Engineer: The target is a CopY family transcriptional regulator from Mycobacteriales: MRRASGQLEESILDLLGEHTELSVAQAREHLGSDLAHTTVMTALVRLHGKGLVDRERRGRSFVYTLNAPVDEIPALRAAMRMRTELGTRAERADVLASFVAALDPEDEATLRELLAKSDAAEHHR

The starting nanobody, numbered sequentially like the target, is: EVQLVESGGGLVQPGGSLTLSCAASGFTVSRYLNAWYRQAPGKKRELVAGIDSDDMTFYMDSVKGRFTISRDNAKNSVYLQMNSLRAEDTAVYYCATFRGWYDDYTGGQIDEELWGQGTLVTVSS

The predicted pose of the binder on its target:
Amino acid sequence: MRRASGQLEESILDLLGEHTELSVAQAREHLGSDLAHTTVMTALVRLHGKGLVDRERRGRSFVYTLNAPVDEIPALRAAMRMRTELGTRAERADVLASFVAALDPEDEATLRELLAKSDAAEHHR
Amino acid sequence: EVQLVESGGGLVQPGGSLTLSCAASGFTVSRYLNAWYRQAPGKKRELVAGIDSDDMTFYMDSVKGRFTISRDNAKNSVYLQMNSLRAEDTAVYYCATFRGWYDDYTGGQIDEELWGQGTLVTVSS
């Protein structure tokens, strides 16, 4: 395997930004490597589980799409890295508390607004 | 006939532990991506943990450090060890296996999902 798991997920997100939708087979073709079908499928299942891509059954297969507009891909990738960093911590609440405590006033207001929207809208898949 | 059967669910107090089992028949689990999902009342089914054919594991962030997925190839079974259980872990837990390939005869991607019937886990004091 030429790519680490996180690198593969990022490459797939880039491809979905370019191609609108992809099956596992199409993603494999575009990645330009001898990646096993299961390796690409695992990455897509993980991205779907993280709520970063959607999927739809088309006949006997799934097609995957981004769960965000293309121009939001850089922010989506940054959010993935932040979630990964948070997920590797034993004391997630303390990490979040420290993050919130260090926010600039503008970012704090933005976060507060986003959380209010999240409570009203339900998430994310 | 292919089949996945979950067991091990039950009522447990917060902080407690449970081990879920998923016995597979009709196919070899080690060849494919195996995963545990859960669905709480009124919520969408969400990915909890997975283990691929290379024994690489992954977890949703909220269960990292508390849950461990494993596979016993001799028993053709997948397990989810759940420790430090919380009320929000209350859900029906489903075992899933994802199989996929490109079928040269039909000329298309084929994706197959196998699901068990689910086993209820209730975390309540």

Analyst: All structures and binding effects here are computed predictions, not laboratory measurements.

Engineer: Take S53H with F58Y in the binder's CDR2. S53 grazes target T38, while F58 rests against target T42 and R46. Is this mutant an improvement or a regression?

Analyst: A predicted regression, with no reliable placement on the target. The bulkier histidine or the added hydroxyl may fit poorly, but their effects can't be separated.

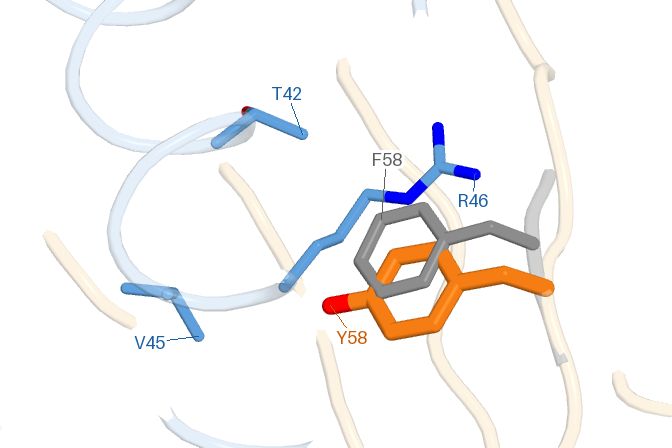
F58Y is shown by target T42, V45 and R46, with the old side chain gray, the new one orange and target residues blue. Only one of the repeated predictions is pictured each time, with dashes for its possible hydrogen bonds; the discussion ignores those that don't recur across predictions.

Engineer: Consider S53T with Q109Y. S53 lies by target T38; Q109, in CDR3, hydrogen-bonds to target H37 and the A25 backbone and touches S61. Does this mutant bind more tightly?

Analyst: Yes, it is predicted to, and it becomes the parent. T53 still only grazes T38. Y109 lies against target A25 and H37 and hydrogen-bonds to R28, while binder D111 gains a hydrogen bond to H37. Tyrosine's reach may help, though neither edit is isolated.

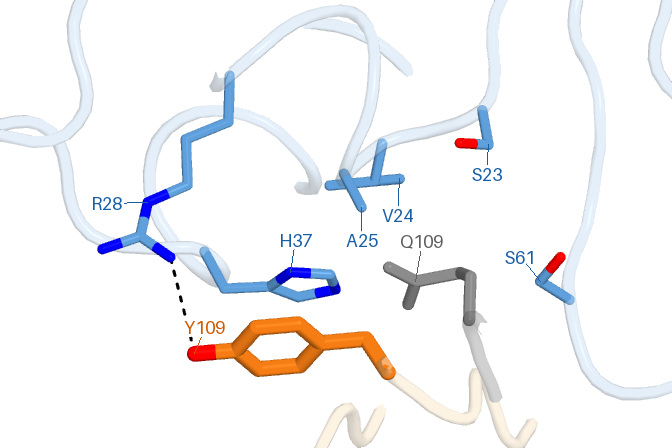
Q109Y is shown among target A25, R28, H37 and S61.

Engineer: What is the expected outcome of T53F with I110P? T53 brushes target T38, and I110 in CDR3 leans on target R60.

Analyst: Probably much diminished binding, and the model finds no convincing pose. Proline may distort the loop backbone, or phenylalanine may crowd the surface near T38.

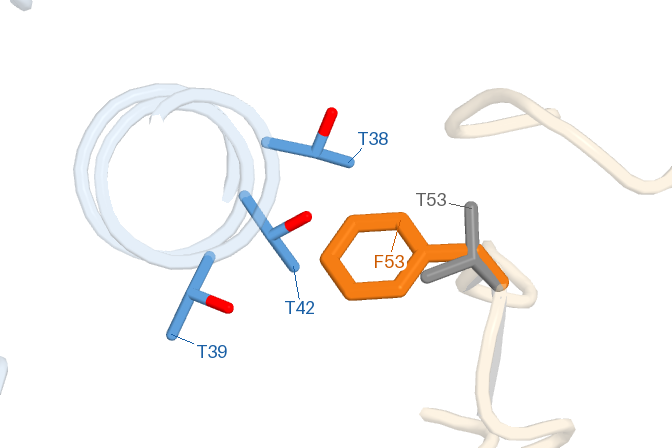
T53F is overlaid on the parent's pose near target T38, T39 and T42.

Engineer: I110V with D111Y changes that R60 contact and its neighbor. Binder D111 hydrogen-bonds to target H37 and the F62 backbone, touches M41 and S61, and bonds through its own backbone to R57 and R60. Does the pair affect binding at all?

Analyst: Yes, it greatly weakens predicted binding, leaving the placement uncertain. Valine is a modest change, so I suspect the large ring replacing a compact hydrogen-bonding aspartate.

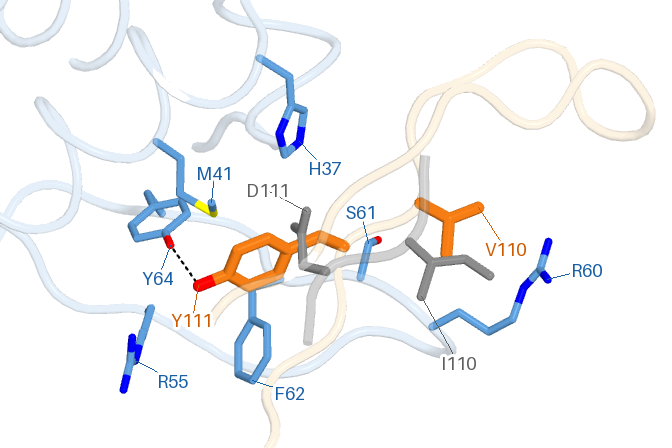
D111Y and I110V appear with target H37, M41, R60 and F62.

Engineer: Does F98T with Y109W improve binding? In CDR3, F98 contacts target V45, and Y109 meets target A25, H37 and R28.

Analyst: No, predicted binding is far worse. T98 touches target M41 instead of V45, and W109 keeps A25 and H37 but lacks the R28 hydrogen bond. Either the lost hydrophobic contact or the lost bond could matter.

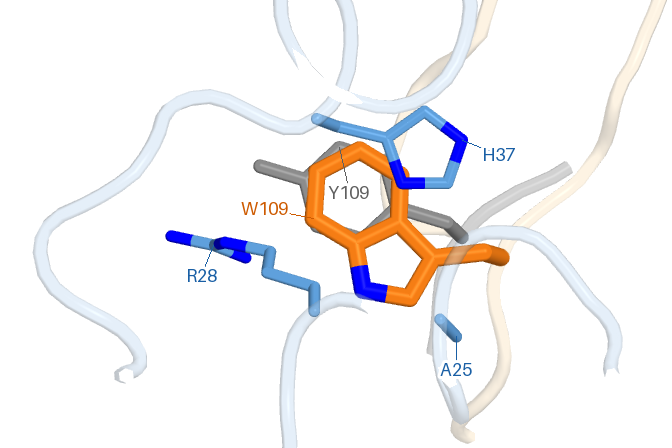
Y109W is shown beside target A25, R28 and H37.

Engineer: F98D with D111M alters the contact with target V45 and the aspartate beside target R60 to F62. Improvement or regression?

Analyst: A large predicted regression, without a dependable pose. A charge beside nonpolar valine is plausibly costly, and methionine can't reproduce aspartate's hydrogen bonding.

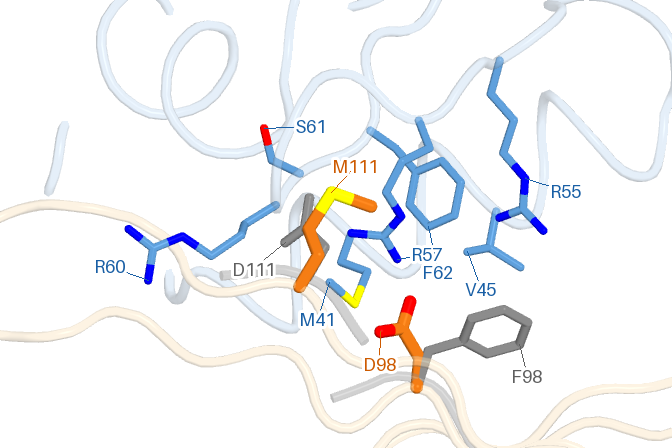
D111M and F98D are overlaid on the parent's pose near target M41, V45 and F62.

Engineer: I110R with D111I replaces the residues lying along target R60 to F62. Does this mutant bind more tightly than the parent?

Analyst: No, far less tightly in the prediction, and its contacts are unresolved. Arginine might repel target R60, while isoleucine removes the carboxylate that bonds to the F62 backbone.

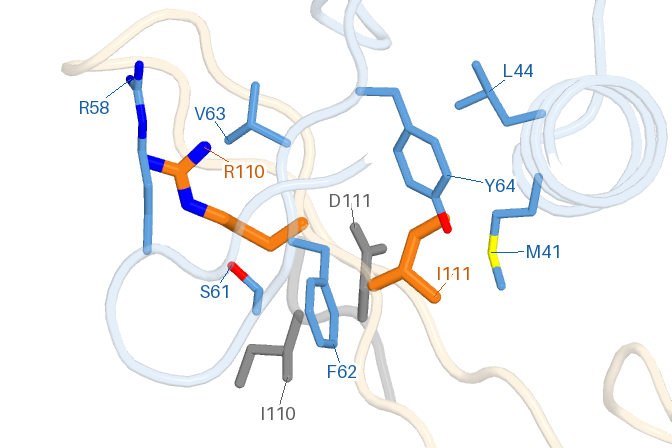
D111I and I110R appear with target M41, S61, F62 and Y64.

Engineer: What should we expect from F58D, G100Y and D111Y together? F58 covers target T42 and R46, G100 in CDR3 skims target H37 and M41, and D111 bonds to the target strand at F62.

Analyst: Probably much weaker binding; no trustworthy arrangement emerges. Lost aromatic packing, crowding where glycine sat and lost hydrogen bonds are all possible causes.

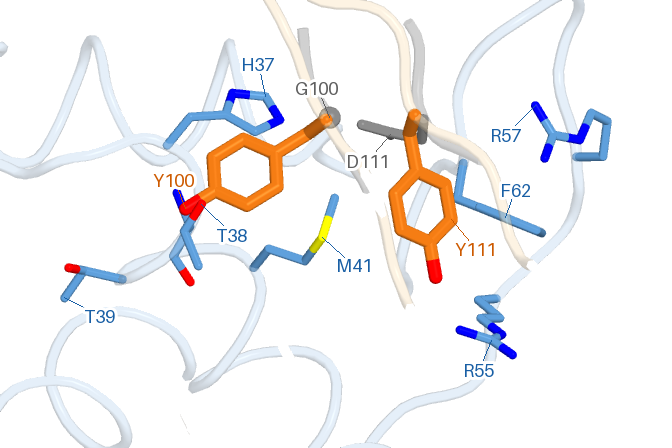
D111Y and G100Y are overlaid on the parent's pose near target H37, T38, M41 and F62.

Engineer: M56 in CDR2 has no persistent target contact, and R99 in CDR3 only brushes target M41. Does M56D with R99M do anything to binding?

Analyst: Yes, it strengthens predicted binding, and both edits pass into the new parent. D56 has no steady partner and M99 still just brushes M41, so contacts don't explain the gain. A more negative binder may suit this arginine-rich site.

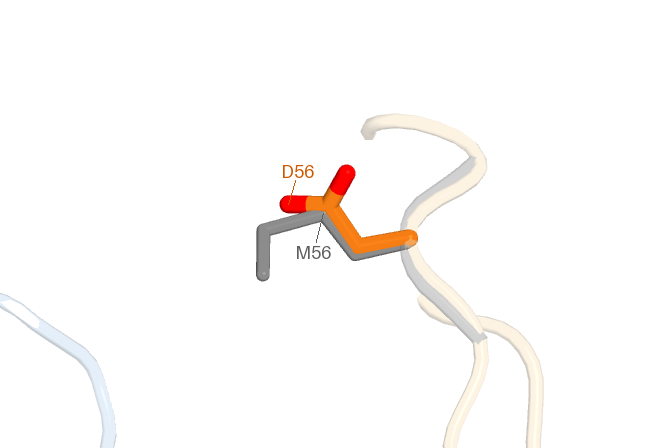
M56D is shown with the old binder overlaid on the new pose and no target residue near enough to draw.

Engineer: Does F98E with I110D improve binding? The old side chains rest on target V45 and R60, respectively.

Analyst: No, it makes modelled binding much worse, with no clear docking position. Glutamate may be poorly suited to hydrophobic V45, although I110D could contribute.

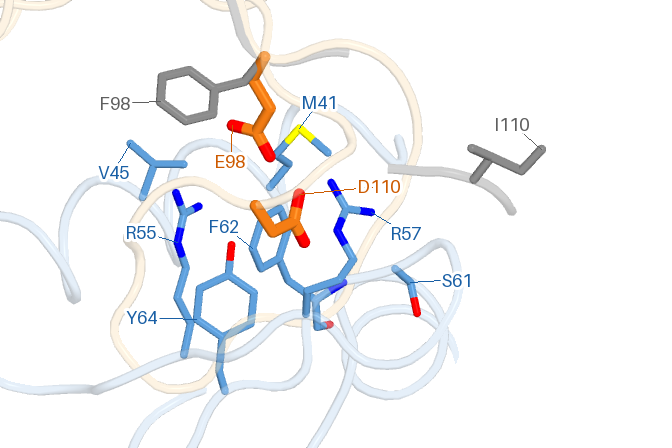
F98E and I110D are overlaid on the parent's pose near target V45, R57 and F62.

Engineer: L33V shortens a CDR1 residue touching target T42 and V45, and comes with D111K at the target strand. Is that an improvement or a regression?

Analyst: A severe predicted regression, and the binder can't be placed reliably. Lysine puts positive charge near target R57 and R60, which seems unfavorable, and valine may not reach the helix as well.

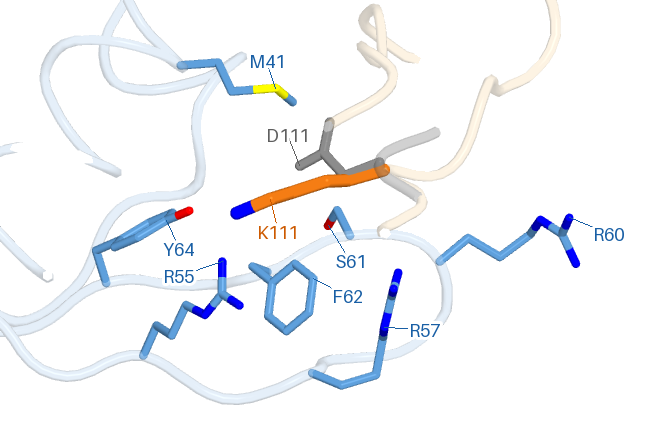
D111K is overlaid on the parent's pose among target R55, R57, R60 and F62.

Engineer: Take D111T with E113Q. D111 bonds to the target's F62 backbone, and E113 in CDR3 touches F62 and forms a salt bridge with target R55. Is binding tighter?

Analyst: No, it is expected to be far weaker, and no pose is well supported. Both replacements are polar but neutral, suggesting that charge or exact geometry matters at one or both positions.

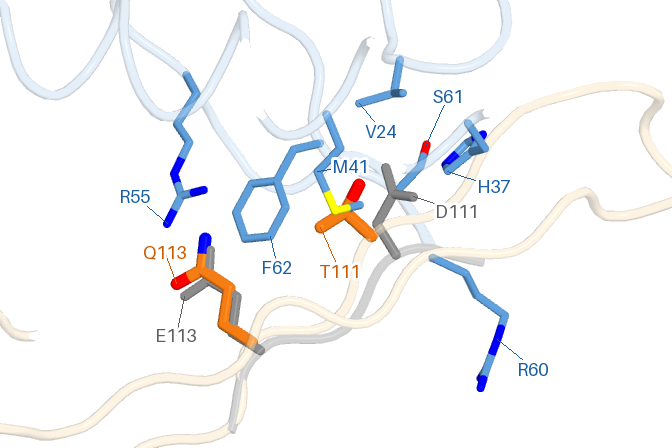
D111T and E113Q are overlaid on the parent's pose near target H37, R55 and F62.

Engineer: What is expected from F58L with Y109Q? F58 sits against target T42 and R46, and Y109 against target A25 and H37, with a bond to R28.

Analyst: Probably greatly diminished binding, with the contacts undetermined. Glutamine at 109 is accommodated in the starting design, so suspicion falls more on losing the broad ring at 58.

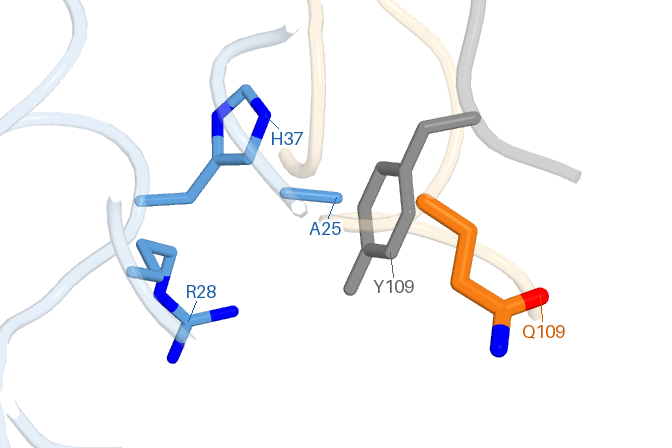
Y109Q is shown beside target A25, R28 and H37.

Engineer: D52 in CDR2 skims target T42, and E112 in CDR3 forms a salt bridge with target R57. Does D52Y with E112R change binding at all?

Analyst: Yes, it sharply weakens computed binding. Y52 contacts target T42 and R2 and hydrogen-bonds to the latter, but R112 hardly meets R57. The charge reversal may outweigh tyrosine's new contacts.

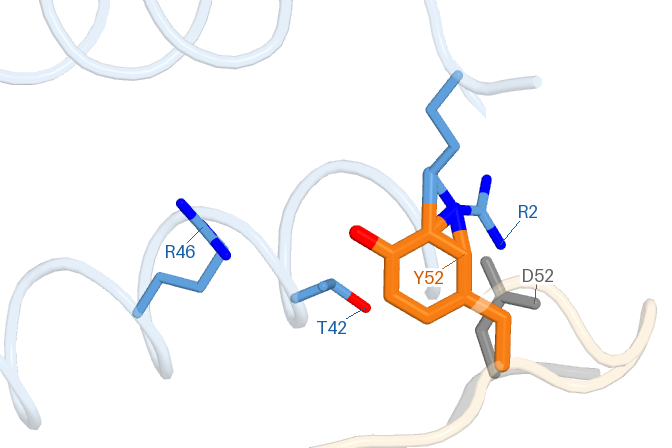
D52Y appears near target R2, T42 and R46, with the old binder overlaid on the new pose.

Engineer: Does M99I with I110D improve binding? M99 grazes target M41, and I110 leans on target R60.

Analyst: No, predicted binding is worse. I99 still grazes M41, and D110 keeps the R60 contact and adds a salt bridge, so the contacts don't account for the loss. The steeper fall when I110D accompanies F98E hints that glutamate at 98 is harmful.

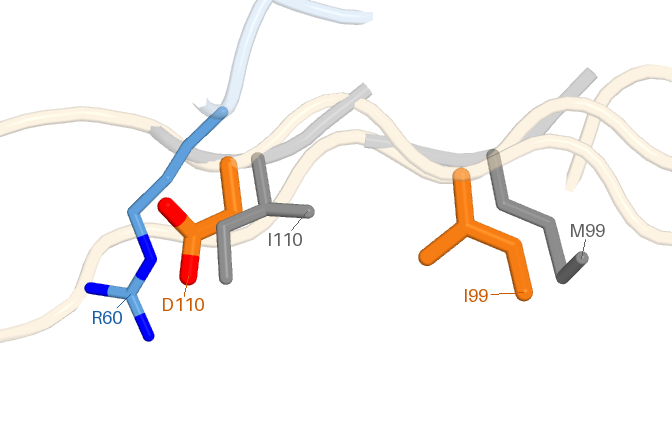
I110D and M99I are shown with target R60.

Engineer: Consider T53S, F98L and Y109Q. T53 brushes target T38, F98 meets target V45, and Y109 contacts target A25, H37 and R28. Improvement or regression?

Analyst: A predicted improvement, and all three are kept. S53 has no steady contact, and L98 retains V45. Q109 lies against target S23, V24, A25 and S61, hydrogen-bonding to H37 and the A25 backbone. Binder L33 gains target M41, and binder M60 gains target G49. Binder D111 loses target H37 and M41 but settles against F62. Leucine may allow a better fit while staying hydrophobic, though no edit is isolated.

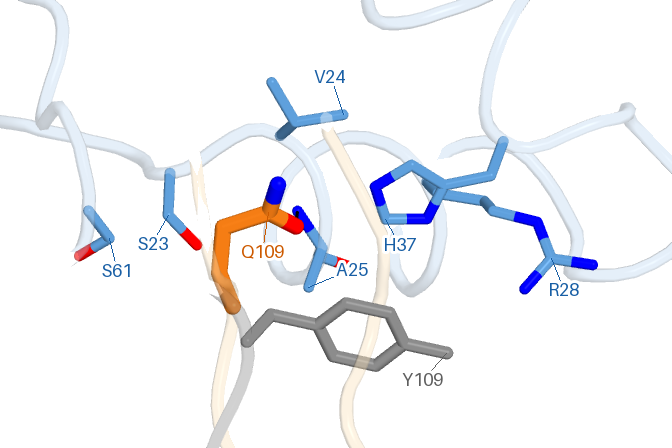
Y109Q is shown among target S23, V24, A25, H37 and S61.

Engineer: Which design ranks best overall?

Analyst: That mutant, which differs from the start by M56D, F98L and R99M. Its predicted binding is far better than the start's, with moderate confidence in the interface. Its sequence is: EVQLVESGGGLVQPGGSLTLSCAASGFTVSRYLNAWYRQAPGKKRELVAGIDSDDDTFYMDSVKGRFTISRDNAKNSVYLQMNSLRAEDTAVYYCATLMGWYDDYTGGQIDEELWGQGTLVTVSS

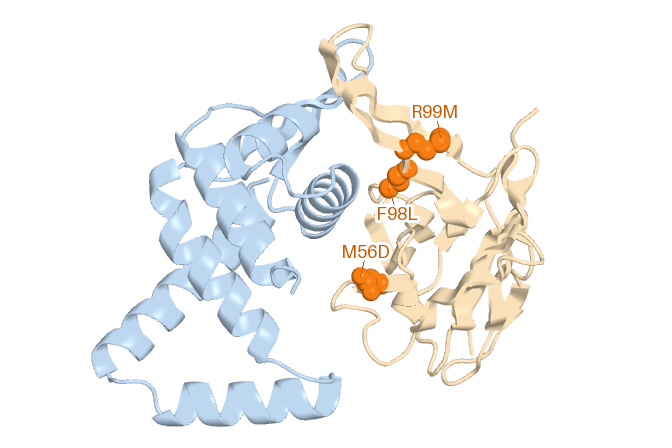
The final complex shows the target in pale blue and the binder in pale orange, with side chains that differ from the start as orange spheres.

Engineer: What does this target want from a binder?

Analyst: The predictions favor hydrophobic side chains against the target helix from M41 to R46: binder L33, phenylalanine at 58, and leucine or phenylalanine at 98. Framework L47 and M60 cover target G49.

They also favor an acidic CDR3 stretch. Binder D111 bonds along the target's R57 and R60 to F62, with I110 resting on R60, and every mutant replacing D111 fares far worse, though always alongside other edits. In the best design, binder E112, E113, D56 and D61 pair with target R60, R55, R2 and R83, respectively. Position 109 accommodates glutamine or tyrosine, each making hydrogen bonds.

The predictions argue against polar or charged residues at 98, replacing F58, I110 or D111, and neutralizing or reversing the CDR3 acids that face the target's arginines.